# Fitting a helical minibinder to a lipocalin-like domain

This site on a lipocalin-like domain-containing protein from Flavobacteriia posed a problem of mixed chemistry. Leucine, methionine and tyrosine side chains lay among charged groups on its strands, beside loops rich in hydrogen-bonding partners. A binder had to cover the nonpolar patches without leaving buried polar groups unpaired.

Target sequence: MKKIIALGFVFILISCQSKPQEKDLPKMNGYWEIEEVEFPDGNKKVYQVNELIDLFELKNNKGFRTKVKAQLDGSFIKSEMKDAVEIVDSNDVVYLKTKSKYSKMVEKILKINDKELVIENETKIVYHYKKFIPYSKR

The starting minibinder, 63 residues long: NSNLSSVEIYEKLFRMEKVLDGMVDILDELEEAGLKEEFKEVRESVEKSFGKVQQLMNRASAL

Folding the sequences together gives this model.
């Protein structure tokens, strides 16, 4: 009985990892808070309170990723640095390409909806973000 | 975890980036003075370090 339950759980997790649809990619716009990081060895790091938030500002799948400080009044203080980003939708995979002056990163967008953003980097580390809702809108 | 918040870590990475940018400026002056080959390996190391700092800044909330 326990083995059957474990197999059913695995199937549910696999079925939730469908390729992001083009119509859902604009949902990346906005503020994202890190919730969990999964390492290839199976270890995880869980985050509960985050002052540093990721802001995506995209138009036609191109734009910027900026780090911002969330304030208690619901405002944000933007950092001076931002990375240029582009979403590239291929047949099998949706890529997030990030470019700065001395760095290029290519990551996979595994999931995007109104509440969740899941990104896998080139070393198979998986970042789970949740949509950040400012206190002023709660 | 650490005694540093993600904001504090990001601010330290930003300071590191400023230092590396200043080093690139100095290397540009040396190359303009005709010393490009003499400082080639120093430039390569600085630019590699700069790229690593920029990658860490990109994921600073997840450090």
């Amino acid at each position: 009985m326990k083995k059957i339950i474990a197999l059913g759980f695995v199937f549910i997790l696999i079925s939730c990892q469908s390729k992001p649809q083009e119509k859902d990619l604009p949902k990346m716009n906005g503020y994202w808070e890190i919730e969990e990081v999964e390492f290839p060895d199976g270890n995880k790091k869980v985050y509960q309170v985050n002052e540093l938030i990721d802001l995506f500002e995209l138009k036609n799948n191109k734009g910027f990723r900026t780090k911002v400080k969330a304030q208690l009044d619901g405002s944000f203080i933007k950092s001076e640095m931002k990375d240029a980003v582009e979403i590239v939708d291929s047949n099998d995979v949706v890529y997030l390409k990030t470019k700065s002056k001395y760095s290029k990163m290519v990551e996979k967008i595994l999931k995007i909806n109104d509440k969740e953003l899941v990104i896998e980097n080139e070393t198979k580390i998986v970042y789970h973000y949740k949509k950040f809702i400012p206190y002023s809108k709660r | 975890n650490s005694n540093l918040s993600s904001v504090e870590i990001y601010e330290k990475l930003f300071r590191m980036e400023k230092v590396l940018d200043g080093m690139v400026d100095i290397l540009d002056e040396l190359e303009e003075a005709g010393l490009k080959e003499e400082f080639k390996e120093v430039r390569e190391s600085v630019e590699k370090s700069f790229g690593k700092v920029q990658q860490l800044m990109n994921r600073a909330s997840a450090l």

All structures and effects on binding described here were computed, not measured, and may be mistaken. At each step, a script made substitutions in the parent sequence, meaning the best binder design up to that point.

## The two helices and the tail

Step 1 combined Q54W and A62L. On helix 2, binder Gln54 had hydrogen-bonded to the target loop at Ser100, Tyr102 and Ser103, while Ala62, in the binder's C-terminal tail, lay against target Ile34 and Tyr127. The variant was far inferior by the score and could not be placed reliably on the target. Lost hydrogen bonds or crowding at either position may have been responsible.

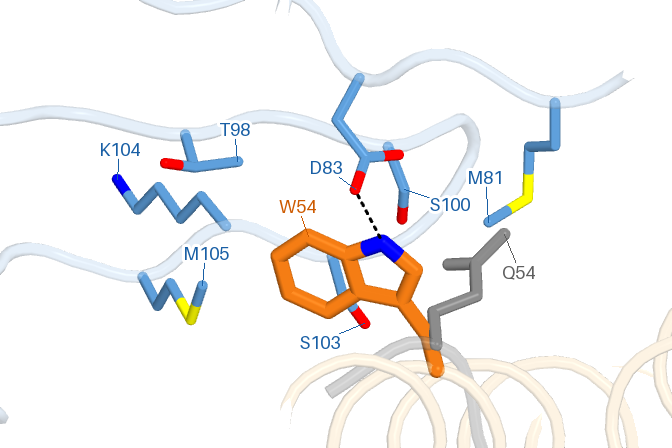
Q54W, with the old side chain in gray, the new one in orange and target residues, including Ser100, Ser103 and Met105, in blue. Only one of the repeated predictions is pictured each time, with dashes for its possible hydrogen bonds; the text counts only contacts that most of the models share.

Step 2 made S6T and Y10F on helix 1. Both original residues touched target Leu52, and binder Tyr10 also met target Lys67 and hydrogen-bonded to Ser79. By the score, the pair was inferior. Thr6 bonded to target Asn50 and Phe10 kept the ring contacts, but the binder shifted and its Phe14 left target Met81. Losing the hydroxyl bond to Ser79 plausibly contributed.

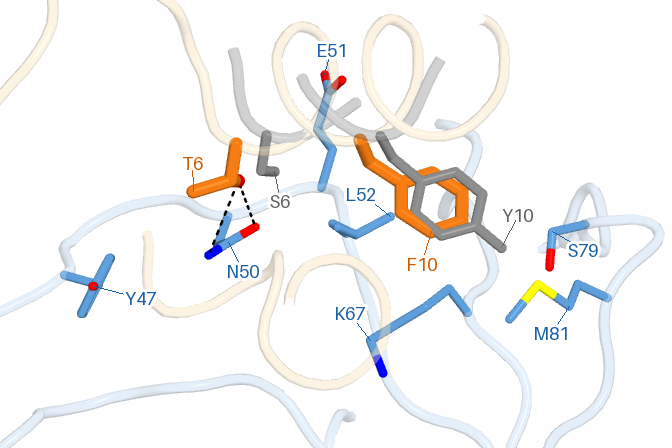
Y10F and S6T beside target Asn50, Leu52, Lys67 and Ser79.

Step 3 introduced Q54M and A62E, again replacing the binder's loop-binding glutamine and the alanine against target Ile34 and Tyr127. The score rated this far inferior, and no dependable binding geometry emerged. Methionine could not reproduce the amide's hydrogen bonds, and glutamate brought charge to a largely nonpolar patch, so either could have been costly.

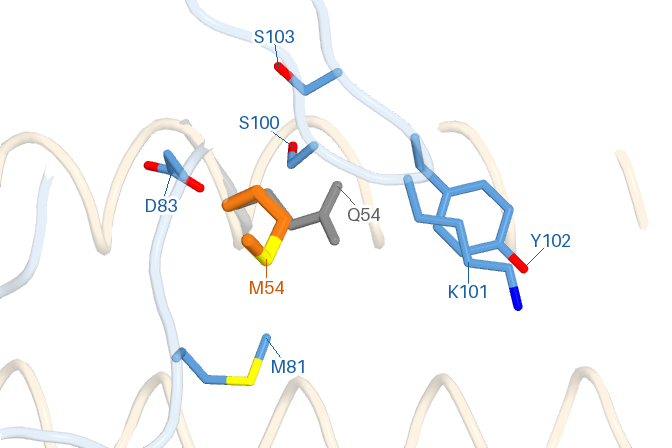
Q54M laid onto the parent's pose, near target Ser100, Tyr102 and Ser103.

In step 4, F14V, F50R and R59M replaced two binder rings, which rested on target Met81 and Tyr102 respectively, and an arginine that grazed target Lys67, Asn121 and Tyr127. The result was far inferior by the score, with the binder's position uncertain. Removing two aromatic contacts together was a possible cause.

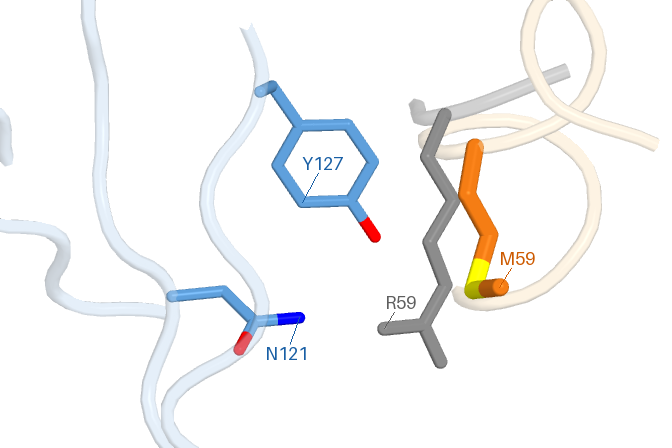
R59M near target Asn121 and Tyr127.

Step 5 paired V7K with R59Y. Binder Val7 had nestled against target Glu51, Leu52 and Lys69, whereas Arg59 was only lightly engaged. This variant scored as inferior. Tyr59 met target Met105 and Tyr127 and bonded to Glu107, but Lys7 lost the Leu52 contact and sat near the like charge of target Lys69. That repulsion, with contacts lost elsewhere, may have outweighed the gains.

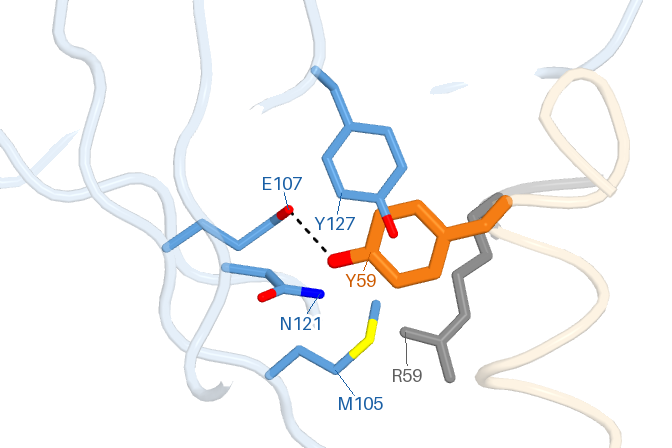
R59Y among target Met105, Glu107, Asn121 and Tyr127.

Step 6 brought N1R, S6R, V7F and E47S. Binder Asn1 had no steady partner, Ser6 and Val7 shared target Leu52, and Glu47 leaned on target Tyr102. The combination proved inferior by the score. Arg6 gained hydrogen bonds to target Val49 and Asn50, and Phe7 reached target Val68 and Ser79, while Arg1 and Ser47 made no lasting contact. The additions perhaps failed to repay the loss at Tyr102.

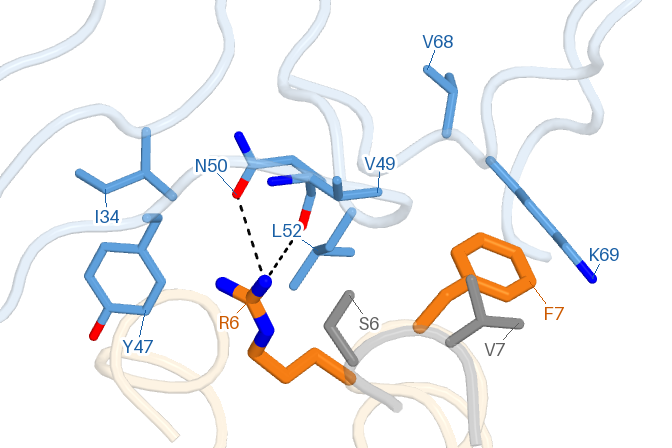
V7F and S6R with target Tyr47, Asn50, Leu52 and Lys69.

Step 7 applied V7G, F14W and F50M to binder side chains that had covered target Leu52, Met81 and Tyr102, respectively. It was inferior to the parent sequence by the score. Gly7 traded its packing for a backbone bond to target Glu51, Trp14 only skimmed target Glu80 and Met81, and Met50 stayed on Tyr102. Thinner nonpolar coverage was a likely reason.

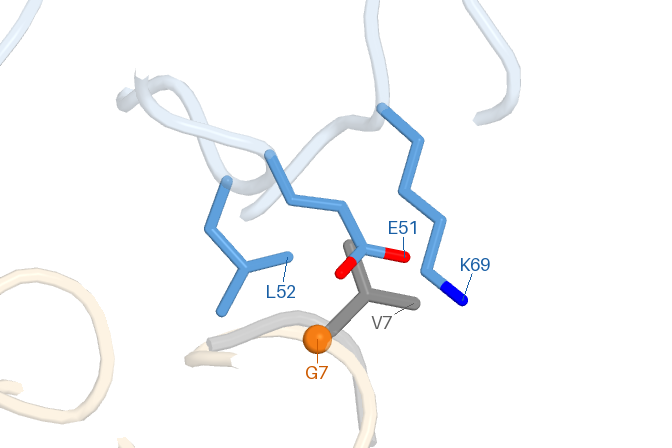
V7G beside target Glu51, Leu52 and Lys69.

## The interface margins and the strands around target Asp83

Step 8 made S5D and V24I, at binder residues that just brushed target Glu51 and Tyr102, respectively. By the score it was far inferior, and the modelled complex was unreliable. Asp5 might have been repelled by Glu51, but such faint original contacts did not explain so large a loss.

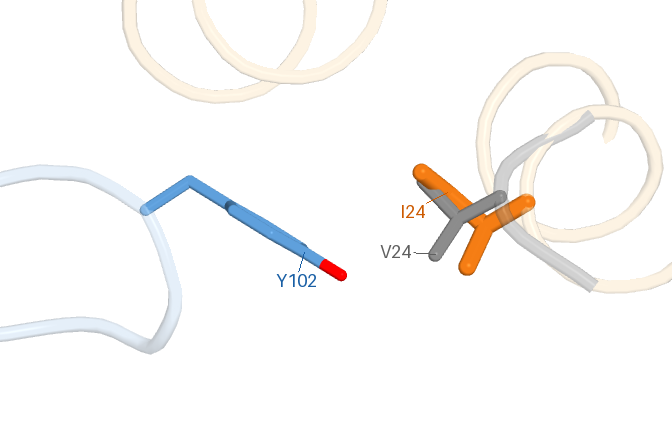
V24I near target Tyr102.

Step 9 joined V24S, at that same marginal position, with N58E. Binder Asn58 had hydrogen-bonded to target Asp83, touched Met105 and bonded through its backbone to Lys67. A far inferior score followed, with no trustworthy placement of the binder. A carboxylate beside Asp83 probably introduced repulsion, although Ser24 could also have weakened helix 1.

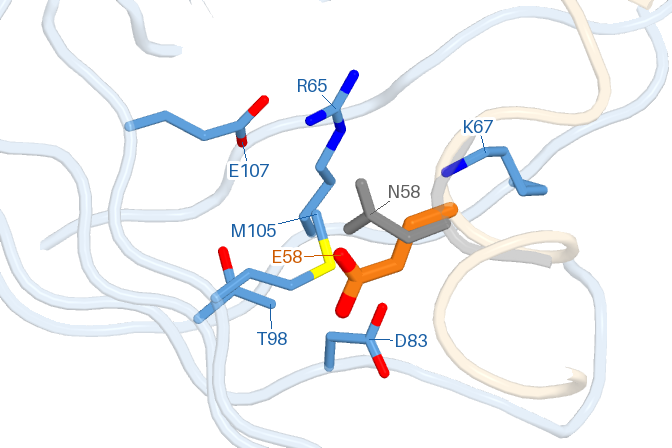
N58E laid onto the parent's pose, among target Arg65, Lys67, Asp83 and Met105.

Step 10 tested V7I and N58I, replacing the binder's valine on target Leu52 and its asparagine bonded to target Asp83. The score was essentially unchanged, and the starting design remained the parent sequence. Ile7 kept the same partners, while Ile58 lay against target Arg65, Asp83, Thr98 and Met105. Extra packing may have balanced the loss of hydrogen bonds to Asp83 and between binder Gln54 and target Ser100.

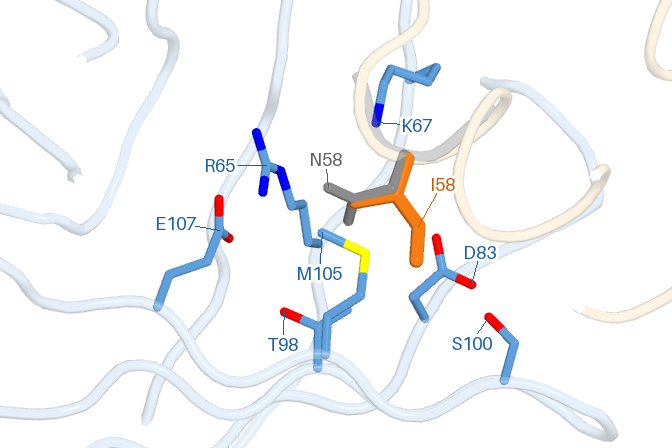
N58I with target Arg65, Asp83, Thr98 and Met105.

In step 11, E17D shortened a binder residue at the fringe of target Met81, and F50V removed the ring lying on target Tyr102. The design was far inferior by the score, and its docking was unresolved. Valine, being short and a poor helix former, may have been unable to maintain the Tyr102 contact.

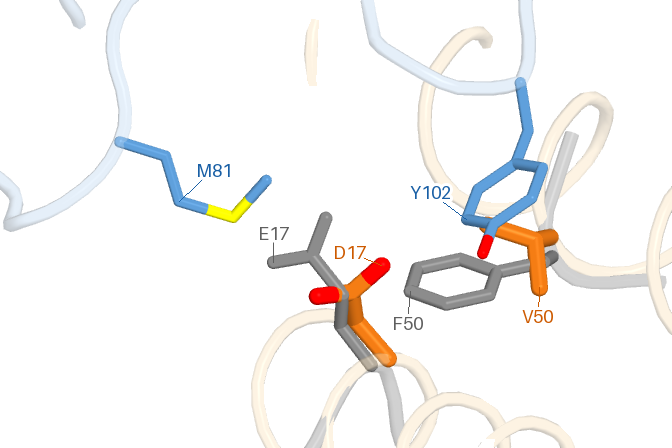
F50V and E17D with target Met81 and Tyr102.

## The target's Ser100–Ser103 loop

Step 12 combined Q54E and S61P. Binder Gln54 had bonded to target Ser100 and the backbone of Tyr102 and Ser103, while binder Ser61 touched target Leu52 and bonded to target Asp54. The variant was superior by the score and became the parent sequence.

Glu54 hydrogen-bonded to the backbone of target Lys101, Tyr102 and Ser103, and to the Ser103 hydroxyl, which binder Gln55 released. Pro61 gave up the serine's bond and rested on target Leu52 and Lys67. Salt bridges also formed from binder Lys18 to target Glu80 and from binder Asp21 to target Lys101. A carboxylate, accepting bonds at both oxygens, probably suited the loop's backbone NH groups, though proline may also have helped by stiffening the tail.

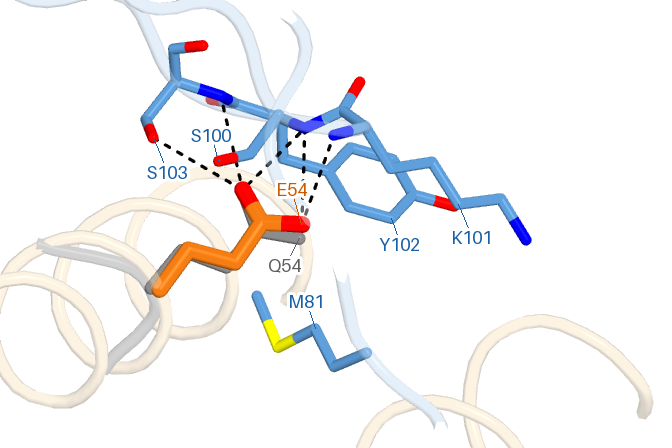
Q54E beside target Ser100, Lys101, Tyr102 and Ser103.

Step 13 made F50Y, Q55L and N58I along helix 2. Binder Phe50 had touched target Tyr102, Gln55 lay on target Ser103 and Met105, and Asn58 bonded to target Asp83. The score marked the trio as superior, and all three were carried forward. Tyr50 and Leu55 kept those partners, and Ile58 packed against Asp83 and Met105, although the bridge to target Glu80 disappeared. More nonpolar cover over Met105 was a plausible benefit, but Ile58 had brought no net gain in step 10, and no substitution could be credited alone.

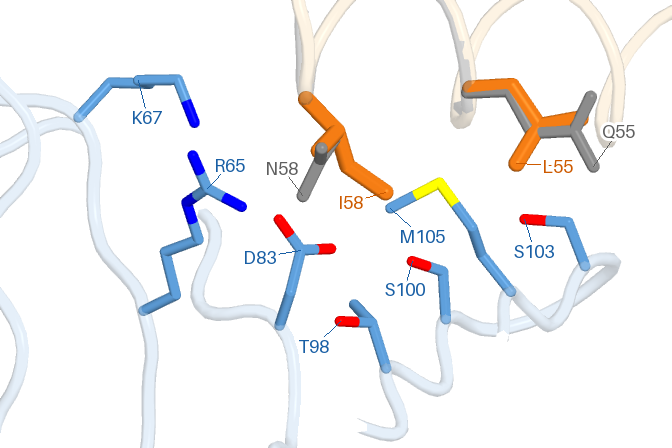
N58I and Q55L near target Asp83, Ser103 and Met105.

Step 14 introduced E47H and E54D, changing the binder glutamates that touched target Tyr102 and gripped the loop backbone, respectively. This was inferior by the score. His47 stayed on Tyr102, but binder Asp54 engaged only target Ser100. With the same charge and one methylene fewer, aspartate apparently could not reach the backbone donors.

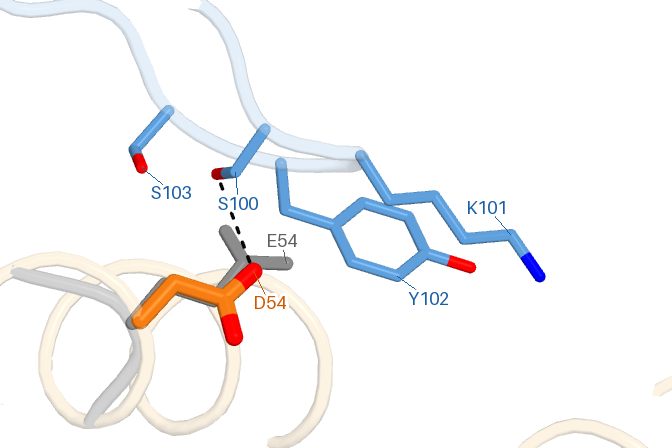
E54D with the target loop from Ser100 to Ser103.

## The surfaces at target Leu52, Met81 and Met105

Step 15 comprised F14V, E17R, M57L and A60V. Binder Phe14 and Glu17 both contacted target Met81, while Met57 and Ala60 only grazed target Lys67 and Leu52, respectively. Superior by the score, this variant became the parent sequence.

Val60 settled onto Leu52 and made a backbone bond to Lys67, and binder Pro61 gained target Asn50. Arg17 kept the Met81 contact, Leu57 remained marginal and Val14 had no steady partner. Helix 1 lost other contacts too, including the bond from binder Tyr10 to target Ser79. A better-seated tail may have outweighed those losses.

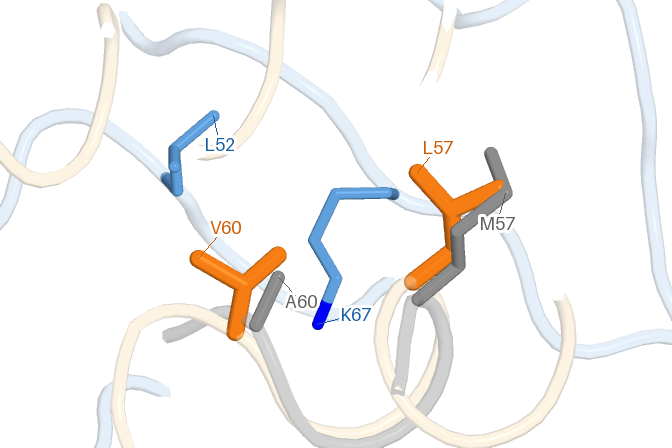
A60V and M57L beside target Leu52 and Lys67.

Step 16 made R17E, E47R, E54G and L63V. In that order, the old binder residues had engaged target Met81, Tyr102, the Ser100–Ser103 loop and Lys45. The outcome was far inferior by the score. Glu17 and Val63 preserved their contacts, but Arg47 left Tyr102 and Gly54 scarcely reached the loop, while binder Ile58 and Pro61 also lost packing. Removing the Glu54 hydrogen bonds was the likeliest cause.

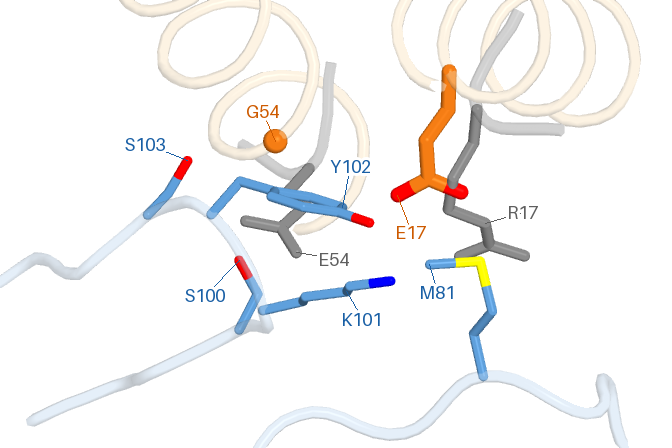
E54G and R17E with target Met81, Ser100, Tyr102 and Ser103.

Step 17 brought E47D, Y50H and L55F. Binder Glu47 and Tyr50 had shared target Tyr102, and Leu55 had covered target Ser103 and Met105. By the score the variant was far inferior. Asp47 and His50 still touched Tyr102, Phe55 kept only Met105, and binder Arg59 lost a bond to target Tyr129, although bonds to target Ser79 and Ser100 returned. These modest changes did not readily explain the size of the drop.

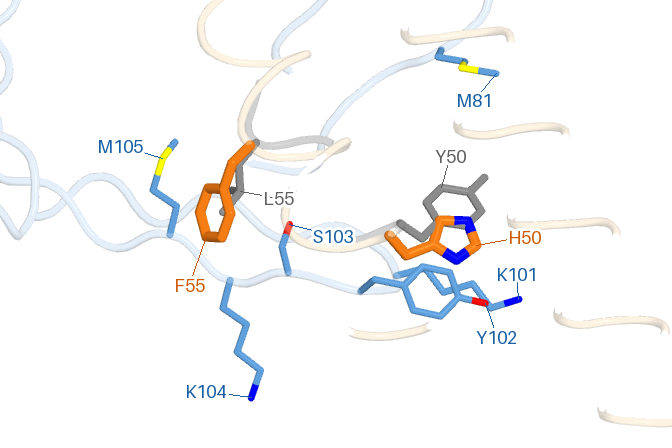
L55F and Y50H near target Tyr102, Ser103 and Met105.

## The whole interface

The best design came from step 15 and was far superior to the start by the score, with a confidently predicted interface. It carried F14V, E17R, F50Y, Q54E, Q55L, M57L, N58I, A60V and S61P.

Final sequence: NSNLSSVEIYEKLVRMRKVLDGMVDILDELEEAGLKEEFKEVRESVEKSYGKVELLLIRVPAL

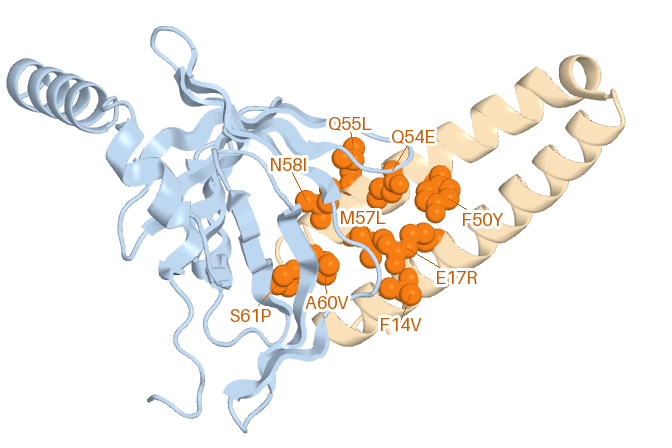
The final complex, with the target pale blue, the binder pale orange and side chains that differ from the start as orange spheres.

The predictions favored a polar anchor surrounded by nonpolar packing, although substitutions were only ever tested in groups. The anchor was glutamate at binder position 54, long enough to reach the backbone of target Lys101 to Ser103. Around it, the preferred binder placed Glu47 and an aromatic ring at 50 on target Tyr102, with leucine at 55 and isoleucine at 58 over target Met105. In the tail, compact Val60, Pro61 and Ala62 covered target Leu52, Ile34 and Tyr127, while backbone groups bonded to target Lys45 and Lys67. Helix 1 supplied Val7 and Tyr10 against Leu52, and binder Glu11, Asp21 and Arg59 paired with target Lys69, Lys101 and Glu107, respectively.

The predictions disfavored combinations that put a short or nonpolar residue at binder position 54, lysine at 7 near target Lys69, glutamate at 58 near target Asp83, or a larger residue at 62. They likewise went against every variant that left position 50 without phenylalanine or tyrosine.